A lone tryptophan lies on the surface of the target, a cold-shock protein, beside a tyrosine and phenylalanines. Together they form an aromatic patch bordered by polar and charged side chains.

Target sequence: MATGTVKWFNTTKGYGFIQPDGGGKDVFVHASAVERAGMGPLQEGQRIQFEEARDQRTGKTAASDLQAV

The binder is an antibody Fv, which starts as: VH: QVQLQESGPGLVKPSQTLSLTCSFSGFSLSASGSSVGWIRQPSGKGLEWLAHIYWNDKKVYNPSLKSRLTISKDTSKNQVSLKITSVTAADTAVYFCAHSGGDIGVMAYWGQGTLVTVSS VL: DIQMTQSTSSLSASVGDRVTITCRASQSVKEGLNWYQQKPGKAVKLLIYYIDSLASGVPSRFSGSGSGTDYTLTISSLQQEDFATYFCQQDKNDVDTFGQGTKLEIK

Predicted structure:
Amino acid sequence: MATGTVKWFNTTKGYGFIQPDGGGKDVFVHASAVERAGMGPLQEGQRIQFEEARDQRTGKTAASDLQAV
Amino acid sequence: QVQLQESGPGLVKPSQTLSLTCSFSGFSLSASGSSVGWIRQPSGKGLEWLAHIYWNDKKVYNPSLKSRLTISKDTSKNQVSLKITSVTAADTAVYFCAHSGGDIGVMAYWGQGTLVTVSS
Amino acid sequence: DIQMTQSTSSLSASVGDRVTITCRASQSVKEGLNWYQQKPGKAVKLLIYYIDSLASGVPSRFSGSGSGTDYTLTISSLQQEDFATYFCQQDKNDVDTFGQGTKLEIK
């Protein structure tokens, strides 16, 4: 379980990016993951806990299991 | 598997309204973050984005064309429609629909396109 | 609006060459920069998304880089099937815009 800060989230397009604590590549987050977590739209600067998960269909890494901090 | 197919009139006379339909399968436009967009390409030219419609019925239009565009969806038929009013020869192009959503949030799935010619 | 400029409209290269295609945004697009490939008479294919992520089935000879306003697509060893037109696209804000395209031709 990693922690980071929402860099930006576009509520119209339904996706954004999380900047992980300690640096490294920003992590893609989709509105479907936000909805599964029962959260409202993510906001720039929001602190969040997440797992990095590989999507088997695309082979790409995205944030999952989102939790408020 | 995601599939999209455009259909349109082929030929439209100047000043008329061009109506296009995107029929799709393999995804739900009701899923959070899901969208369908329209892009066109005049012969020998680049891609011009026209509009998107999103799962929550939000609609976004190319600002330079907004007064002439109407996008709508029928989720029960898995269709998205685009209308372009007052067409001219400049609207002659191949028209594509594309799906954004779900896994990566970009237009990863495109139709093959349908040619529309505006001519008297 | 964010304008996307591909200053080179046409580029000639040989099989085996390293090819770089550039794209400049009128303002920062952050992670919202994508690349598409189009061959004549074919559907548009997503190549790279979010600056440097390869789309499914895209060979590893393709790579993307850049930040802020300046972005590049690189083909490390050009293959016959790579002759196509390449478009950059921004989707940072609600309004999408494409670059004009760079046509990669056989020398």

Numbering is sequential along each chain and follows no antibody scheme. Binder residues are marked heavy or light, and all others belong to the target. Each mutant is made from, and compared with, the best design so far, called the baseline. Every structure and outcome here is computed, and none has been confirmed by experiment.

## Mutant 1

Light Y50G removes a ring resting on target Y15, F17 and F28, and light D94T replaces an aspartate hydrogen-bonded to N10 and T12. On this prediction, the pair would weaken binding. The mutant cannot be placed reliably, so its contacts are unknown, and either replacement could be responsible.

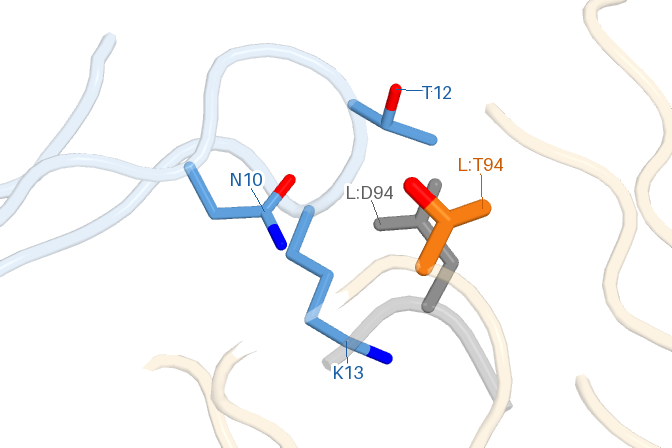
Light D94T near target N10, T12 and K13, with the old side chain gray, the new one orange and target residues blue. Throughout, dashed lines are the polar contacts of just the one model drawn; the text goes by what most predictions agree on, which may be fewer bonds.

## Mutant 2

Heavy G33Y replaces a glycine that grazes target K13 and H30. Light E31Q neutralizes a glutamate that pairs with K7 and hydrogen-bonds to W8, but lies near the acidic D26. With these replacements, the interaction is predicted to be favored, and the mutant becomes the baseline.

The tyrosine lies against K13, G14 and A31 and hydrogen-bonds to E35. The glutamine gives up the salt bridge but bonds to D26 as well as W8. Added packing and relief of charge repulsion may both contribute.

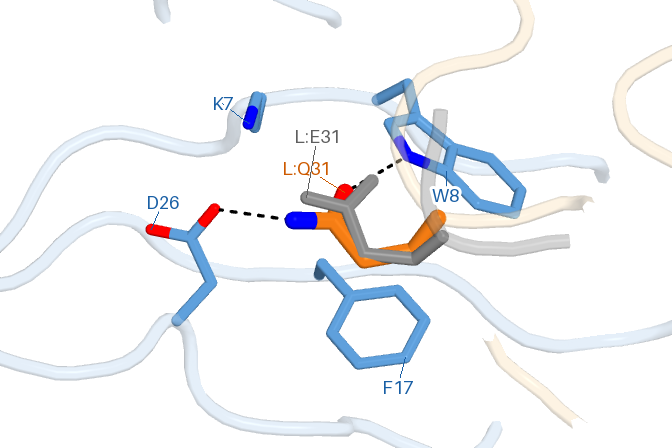
Light E31Q among target K7, W8, F17 and D26.

## Mutant 3

Heavy Y54K replaces a ring lying against target T12 and K13, and light D96G removes a salt bridge to K13. Next to the baseline, this mutant is expected to bind far worse. Its position on the target is uncertain, but adding a positive charge near K13 while removing a negative one is plausibly costly.

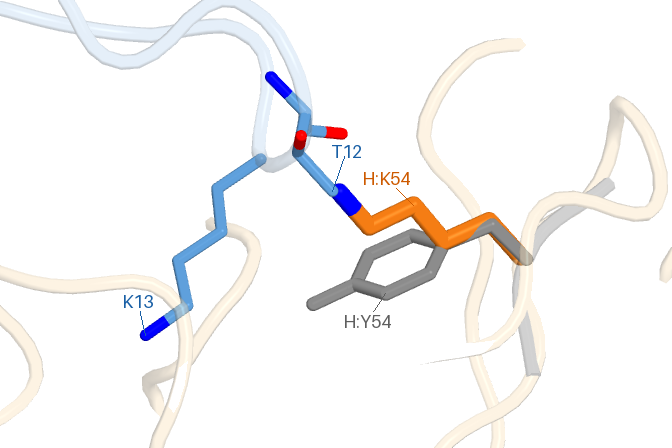
Heavy Y54K laid onto the baseline pose, beside target T12 and K13.

## Mutant 4

Heavy Y54F takes the hydroxyl off the ring touching target T12 and K13. Heavy G102N adds a side chain where the backbone hydrogen-bonds to H30. For this mutant, the modelled association is on par with the baseline, which is kept. These contacts all persist, suggesting that the hydroxyl matters little.

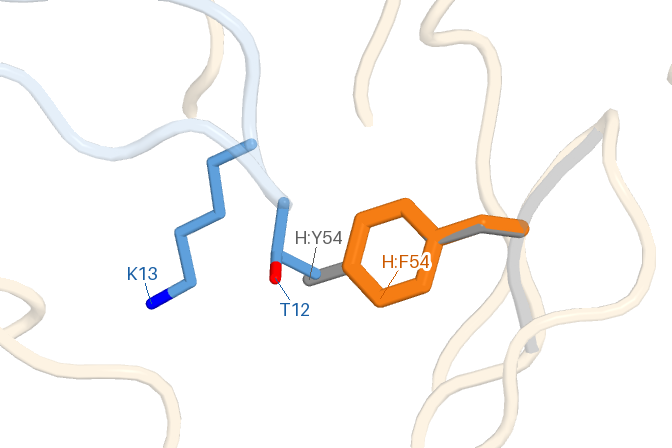
Heavy Y54F beside target T12 and K13.

## Mutant 5

Heavy G105F enlarges a glycine that just reaches target Y15. Light Q31E returns a charge to the position bonded to W8 and D26. Together they would leave predicted binding about the same, and neither is kept.

The phenylalanine meets Y15, F28 and H30, while heavy G102 loses its bond to H30. The glutamate regains both the K7 salt bridge and the like-charge approach to D26. Gains and losses may cancel.

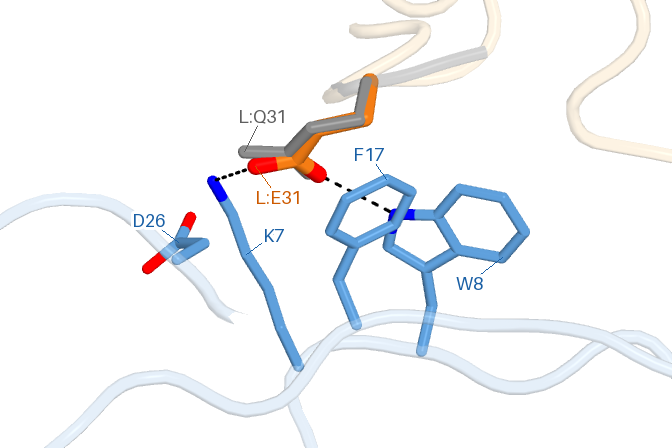
Light Q31E among target K7, W8, F17 and D26.

## Mutant 6

Heavy Y33K replaces the ring that touches target K13, G14 and A31 and bonds to E35. Light Q31L removes the amide bonded to W8 and D26. The computed interaction is disfavored. No dependable structure emerges, though lysine lacks a flat packing surface and a leucine side chain cannot form hydrogen bonds.

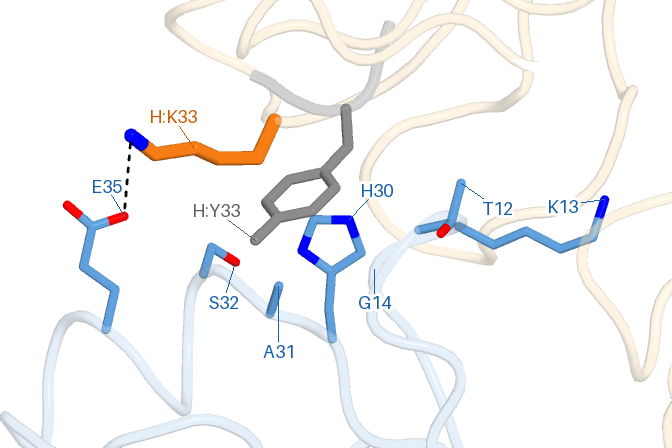
Heavy Y33K with nearby target residues, including K13, G14, A31 and E35.

## Mutant 7

Heavy Y54K, now alone, replaces the ring against target T12 and K13. The mutant is predicted to bind worse than the baseline. Its contacts are unresolved, but lost packing or repulsion from K13 could explain this. The larger loss in mutant 3 suggests that removing light D96 carries its own cost.

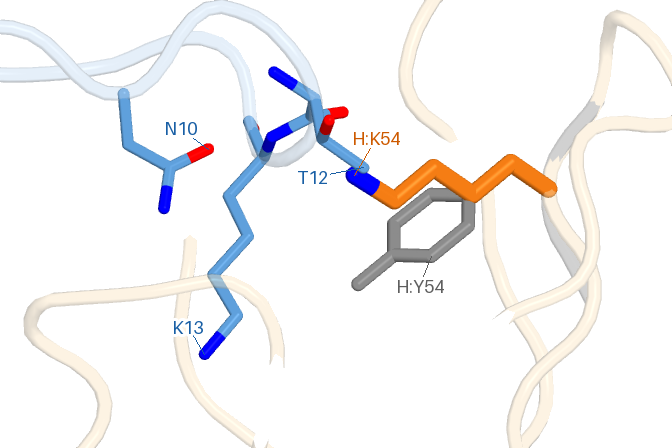
Heavy Y54K superimposed on the baseline pose, near target N10, T12 and K13.

## Mutant 8

Heavy G105L replaces the glycine at the edge of target Y15. For the binder carrying it, predicted association is strongly favored over the baseline, and the replacement is carried forward.

The leucine settles against G14, Y15 and H30. Elsewhere, heavy Y33 gains packing with E35 and light K92 with W8, although light Q31 packs less on D26 and heavy D103 approaches the like-charged D55. Leucine probably fills an empty space with nonpolar surface. Phenylalanine in mutant 5 may fit less well, or its companion replacement may mask a benefit.

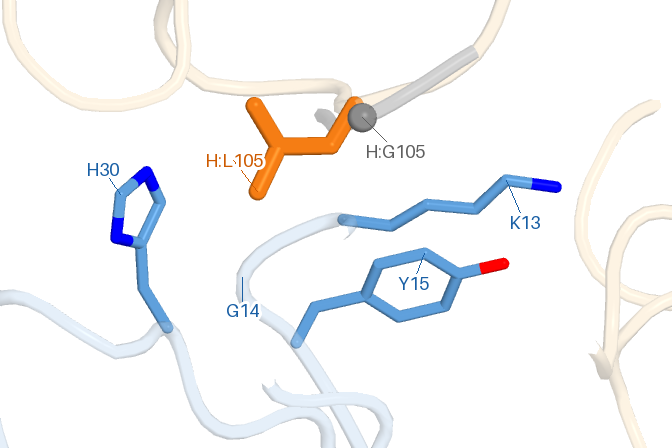
Heavy G105L among target K13, G14, Y15 and H30.

## Mutant 9

Light Q31Y replaces the amide bonded to target W8 and D26, and light D52Y replaces the charge partner of K25. On this prediction, binding would be weaker. Light Y31 touches W8, F17 and D26 without hydrogen bonds, and light Y52 finds no lasting contact. Added bulk apparently fails to repay the lost polar interactions.

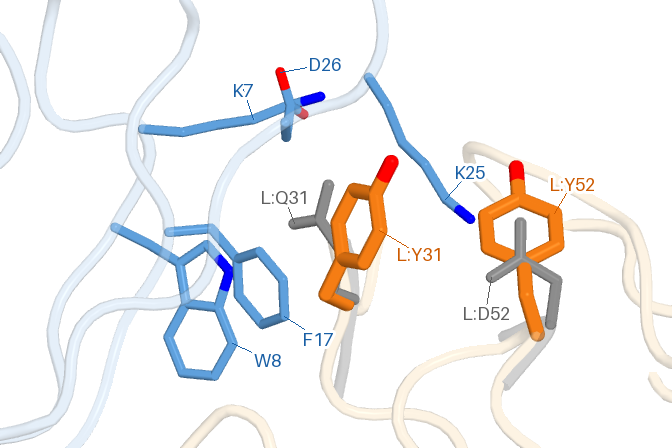
Light Q31Y and light D52Y with target K7, W8, F17, K25 and D26.

## Mutant 10

Heavy V60L lengthens a side chain that brushes target T12, and light Y50A removes the ring on Y15, F17 and F28. Under these replacements, the modelled interaction is strongly disfavored.

The leucine now packs against T12, but the alanine reaches only F17. Hydrogen bonds from light Q31 to W8 and light D94 to T12 also disappear. Uncovering the aromatic patch is the likelier cause, consistent with mutant 1, though neither mutant isolates it.

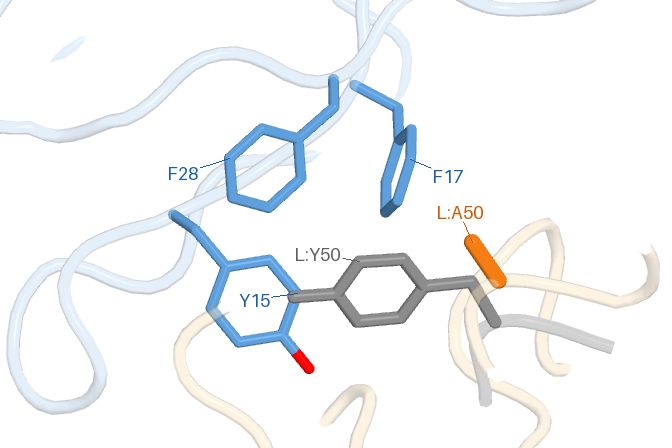
Light Y50A facing target Y15, F17 and F28.

## Mutant 11

Light S53D replaces a serine in faint contact with target K60. The mutant and the baseline are predicted to bind about equally well, so the serine stays. The aspartate forms a salt bridge with K25, which perhaps adds little because light D52 already pairs with that lysine.

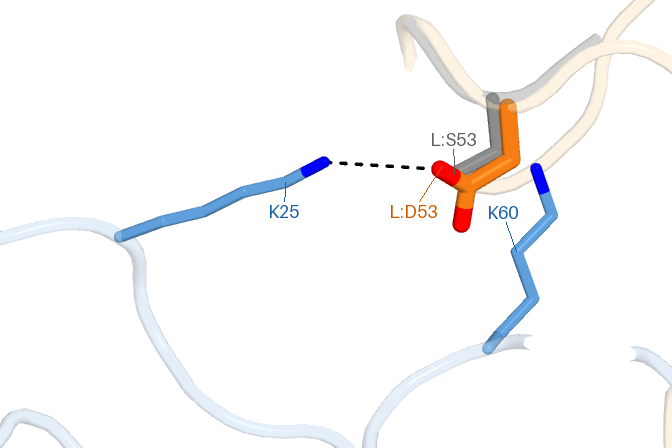
Light S53D near target K25 and K60.

## Mutant 12

Heavy G102E replaces the glycine whose backbone bonds to target H30. For this binder, computed association is disfavored relative to the baseline. The bond survives, and heavy D103 and heavy I104 gain packing with R57 and T58 respectively, so the contacts do not explain the loss.

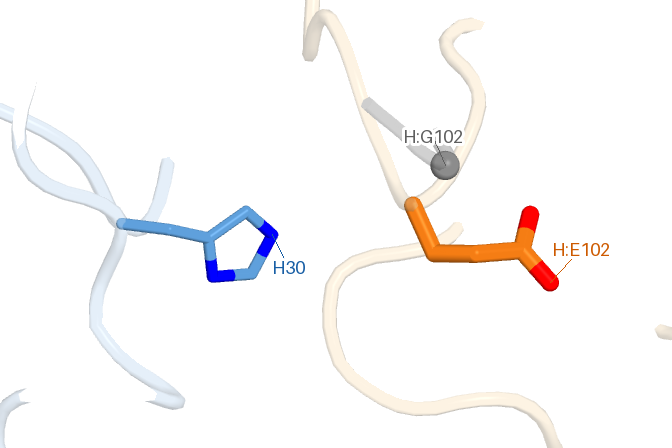
Heavy G102E beside target H30.

## Mutant 13

Heavy Y33D replaces the ring now touching target G14, H30, A31 and E35. Light K92L replaces a lysine that rests on W8 and bonds to N10 through its backbone. The pair would make predicted binding far weaker.

The leucine preserves the lysine's contacts, whereas the aspartate retains only H30 and loses the hydrogen bond to E35. This points toward the missing ring, despite a new salt bridge between light D91 and K13.

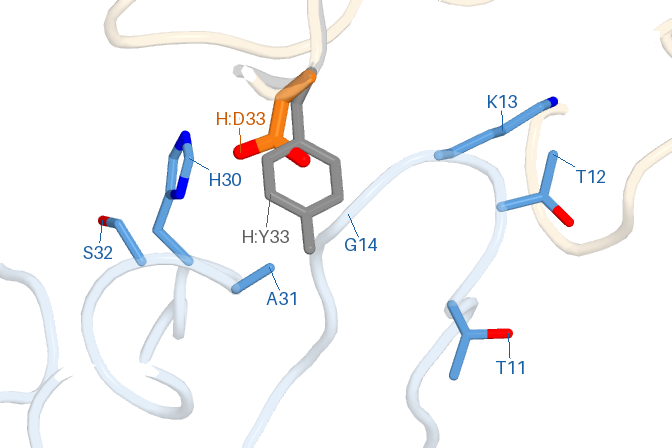
Heavy Y33D with surrounding target residues, including K13, G14, H30 and A31.

## Mutant 14

Light K92Y replaces the same lysine beside target W8 and N10, and light N93T replaces an asparagine whose backbone bonds to K13. The interaction is expected to be favored, and both replacements enter the baseline.

The new residues keep the same partners, while light K30 loses a bond to the K7 backbone, so the contacts offer no clear explanation. Tyrosine may cover W8 better, or the branched threonine may steady the loop.

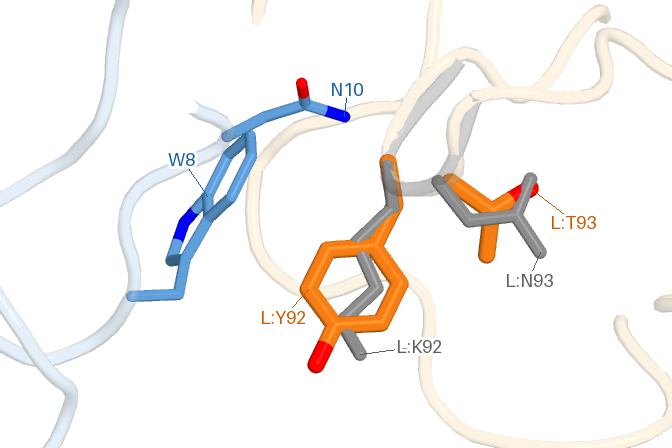
Light K92Y and light N93T with target W8 and N10.

## Mutant 15

Heavy K58F replaces a lysine hydrogen-bonded to target T12, and light Y50W enlarges the ring on Y15, F17 and F28. Next to the baseline, the mutant is modelled to bind worse. Both residues keep their packing partners, but the bond to T12 is gone. That loss, or an awkward fit of the larger ring, may be responsible.

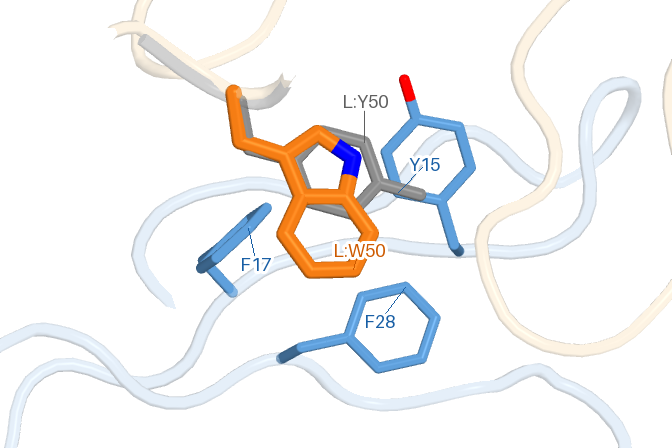
Light Y50W facing target Y15, F17 and F28.

## Mutant 16

Heavy V60H replaces the valine that skims target T12, and light D52Y replaces the aspartate paired with K25. Predicted association is less favorable than for the baseline. Histidine packs against T12 and tyrosine against K25, but the salt bridge is lost, as are the heavy K58 bond to T12 and light Q31 packing on W8. The new packing seems insufficient compensation.

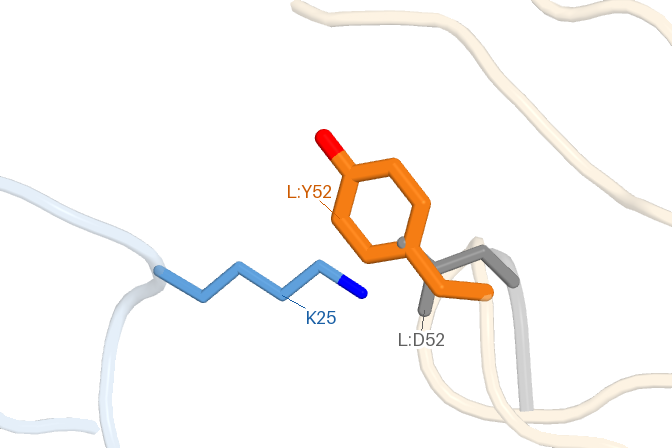
Light D52Y beside target K25.

## Mutant 17

Heavy G102L replaces the glycine bonded to target H30, and light D94P replaces the aspartate bonded to N10 and T12. On this prediction, they would weaken binding. Those hydrogen bonds vanish, along with backbone bonds from light D91 and light T93 to K13, although light D91 gains one to N10. Removing a glycine and adding a proline both restrict the backbone, so either loop may be distorted.

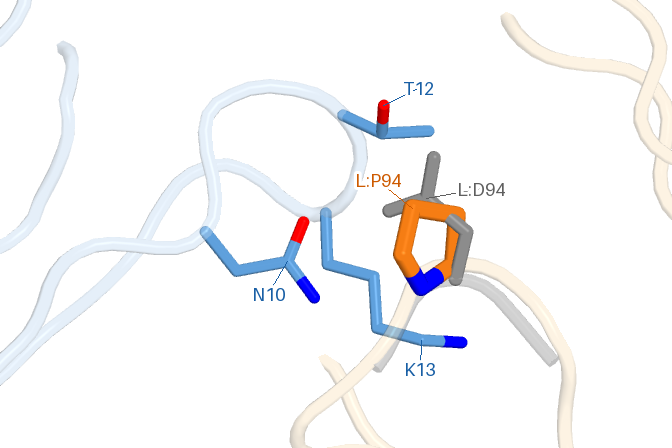
Light D94P near target N10, T12 and K13.

## Mutant 18

Heavy W55Y replaces a tryptophan that makes no consistent contact with the target. The computed interaction is essentially unaffected, and the baseline stands. Tyrosine also stays clear of the target, which probably explains the tolerance.

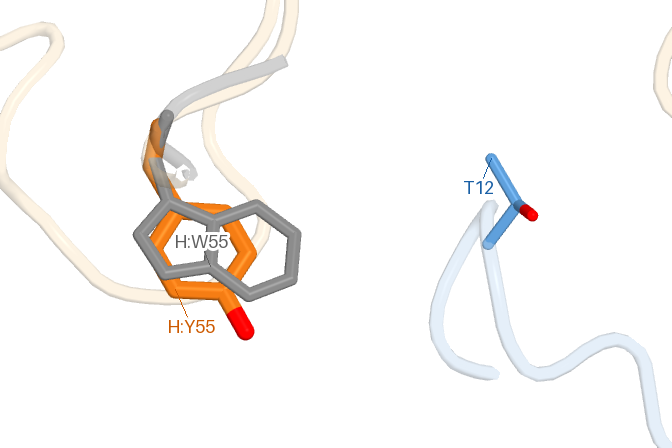
Heavy W55Y with target T12.

## What the target asks of a binder

The best design is mutant 14, which carries heavy G33Y and G105L with light E31Q, K92Y and N93T. It is predicted to bind far better than the starting antibody, and its interface is modelled with confidence.

Final sequence: VH: QVQLQESGPGLVKPSQTLSLTCSFSGFSLSASYSSVGWIRQPSGKGLEWLAHIYWNDKKVYNPSLKSRLTISKDTSKNQVSLKITSVTAADTAVYFCAHSGGDILVMAYWGQGTLVTVSS VL: DIQMTQSTSSLSASVGDRVTITCRASQSVKQGLNWYQQKPGKAVKLLIYYIDSLASGVPSRFSGSGSGTDYTLTISSLQQEDFATYFCQQDYTDVDTFGQGTKLEIK

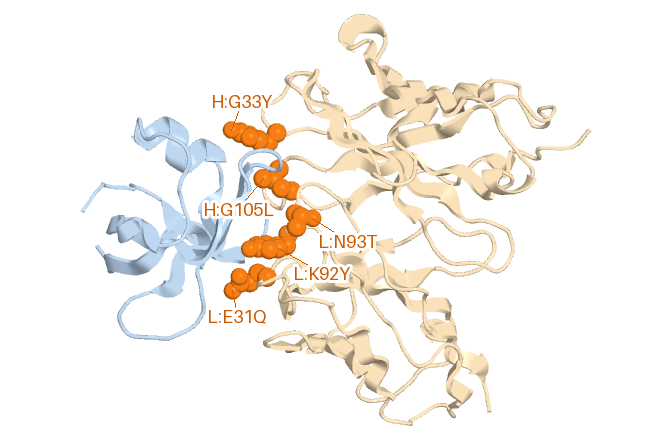
The final complex, with the target pale blue, the binder pale orange and side chains that differ from the start as orange spheres.

The predictions favor covering the target's aromatic patch and its neighbors with well-fitted nonpolar surface. The clearest case is leucine at heavy 105, against G14, Y15 and H30. An aromatic ring at heavy 54 suits T12 and K13. Paired replacements also support tyrosines at light 50 over Y15, F17 and F28, at heavy 33 reaching E35, and at light 92 on W8, the last together with threonine at light 93.

Around the patch, the favored designs keep matched polar partners: light Q31 for W8 and D26, light D52 for K25, light D94 for N10 and T12, light D96 for K13, and heavy K58 for T12. Their individual contributions are less certain, since none is replaced alone.

The predictions argue against shrinking the contacting rings, exchanging these polar partners for bulky or nonpolar residues, and placing lysine at heavy 54 or glutamate at heavy 102, where glycine suffices for the backbone bond to H30. An extra contact at the rim, such as another salt bridge to K25, need not improve predicted binding.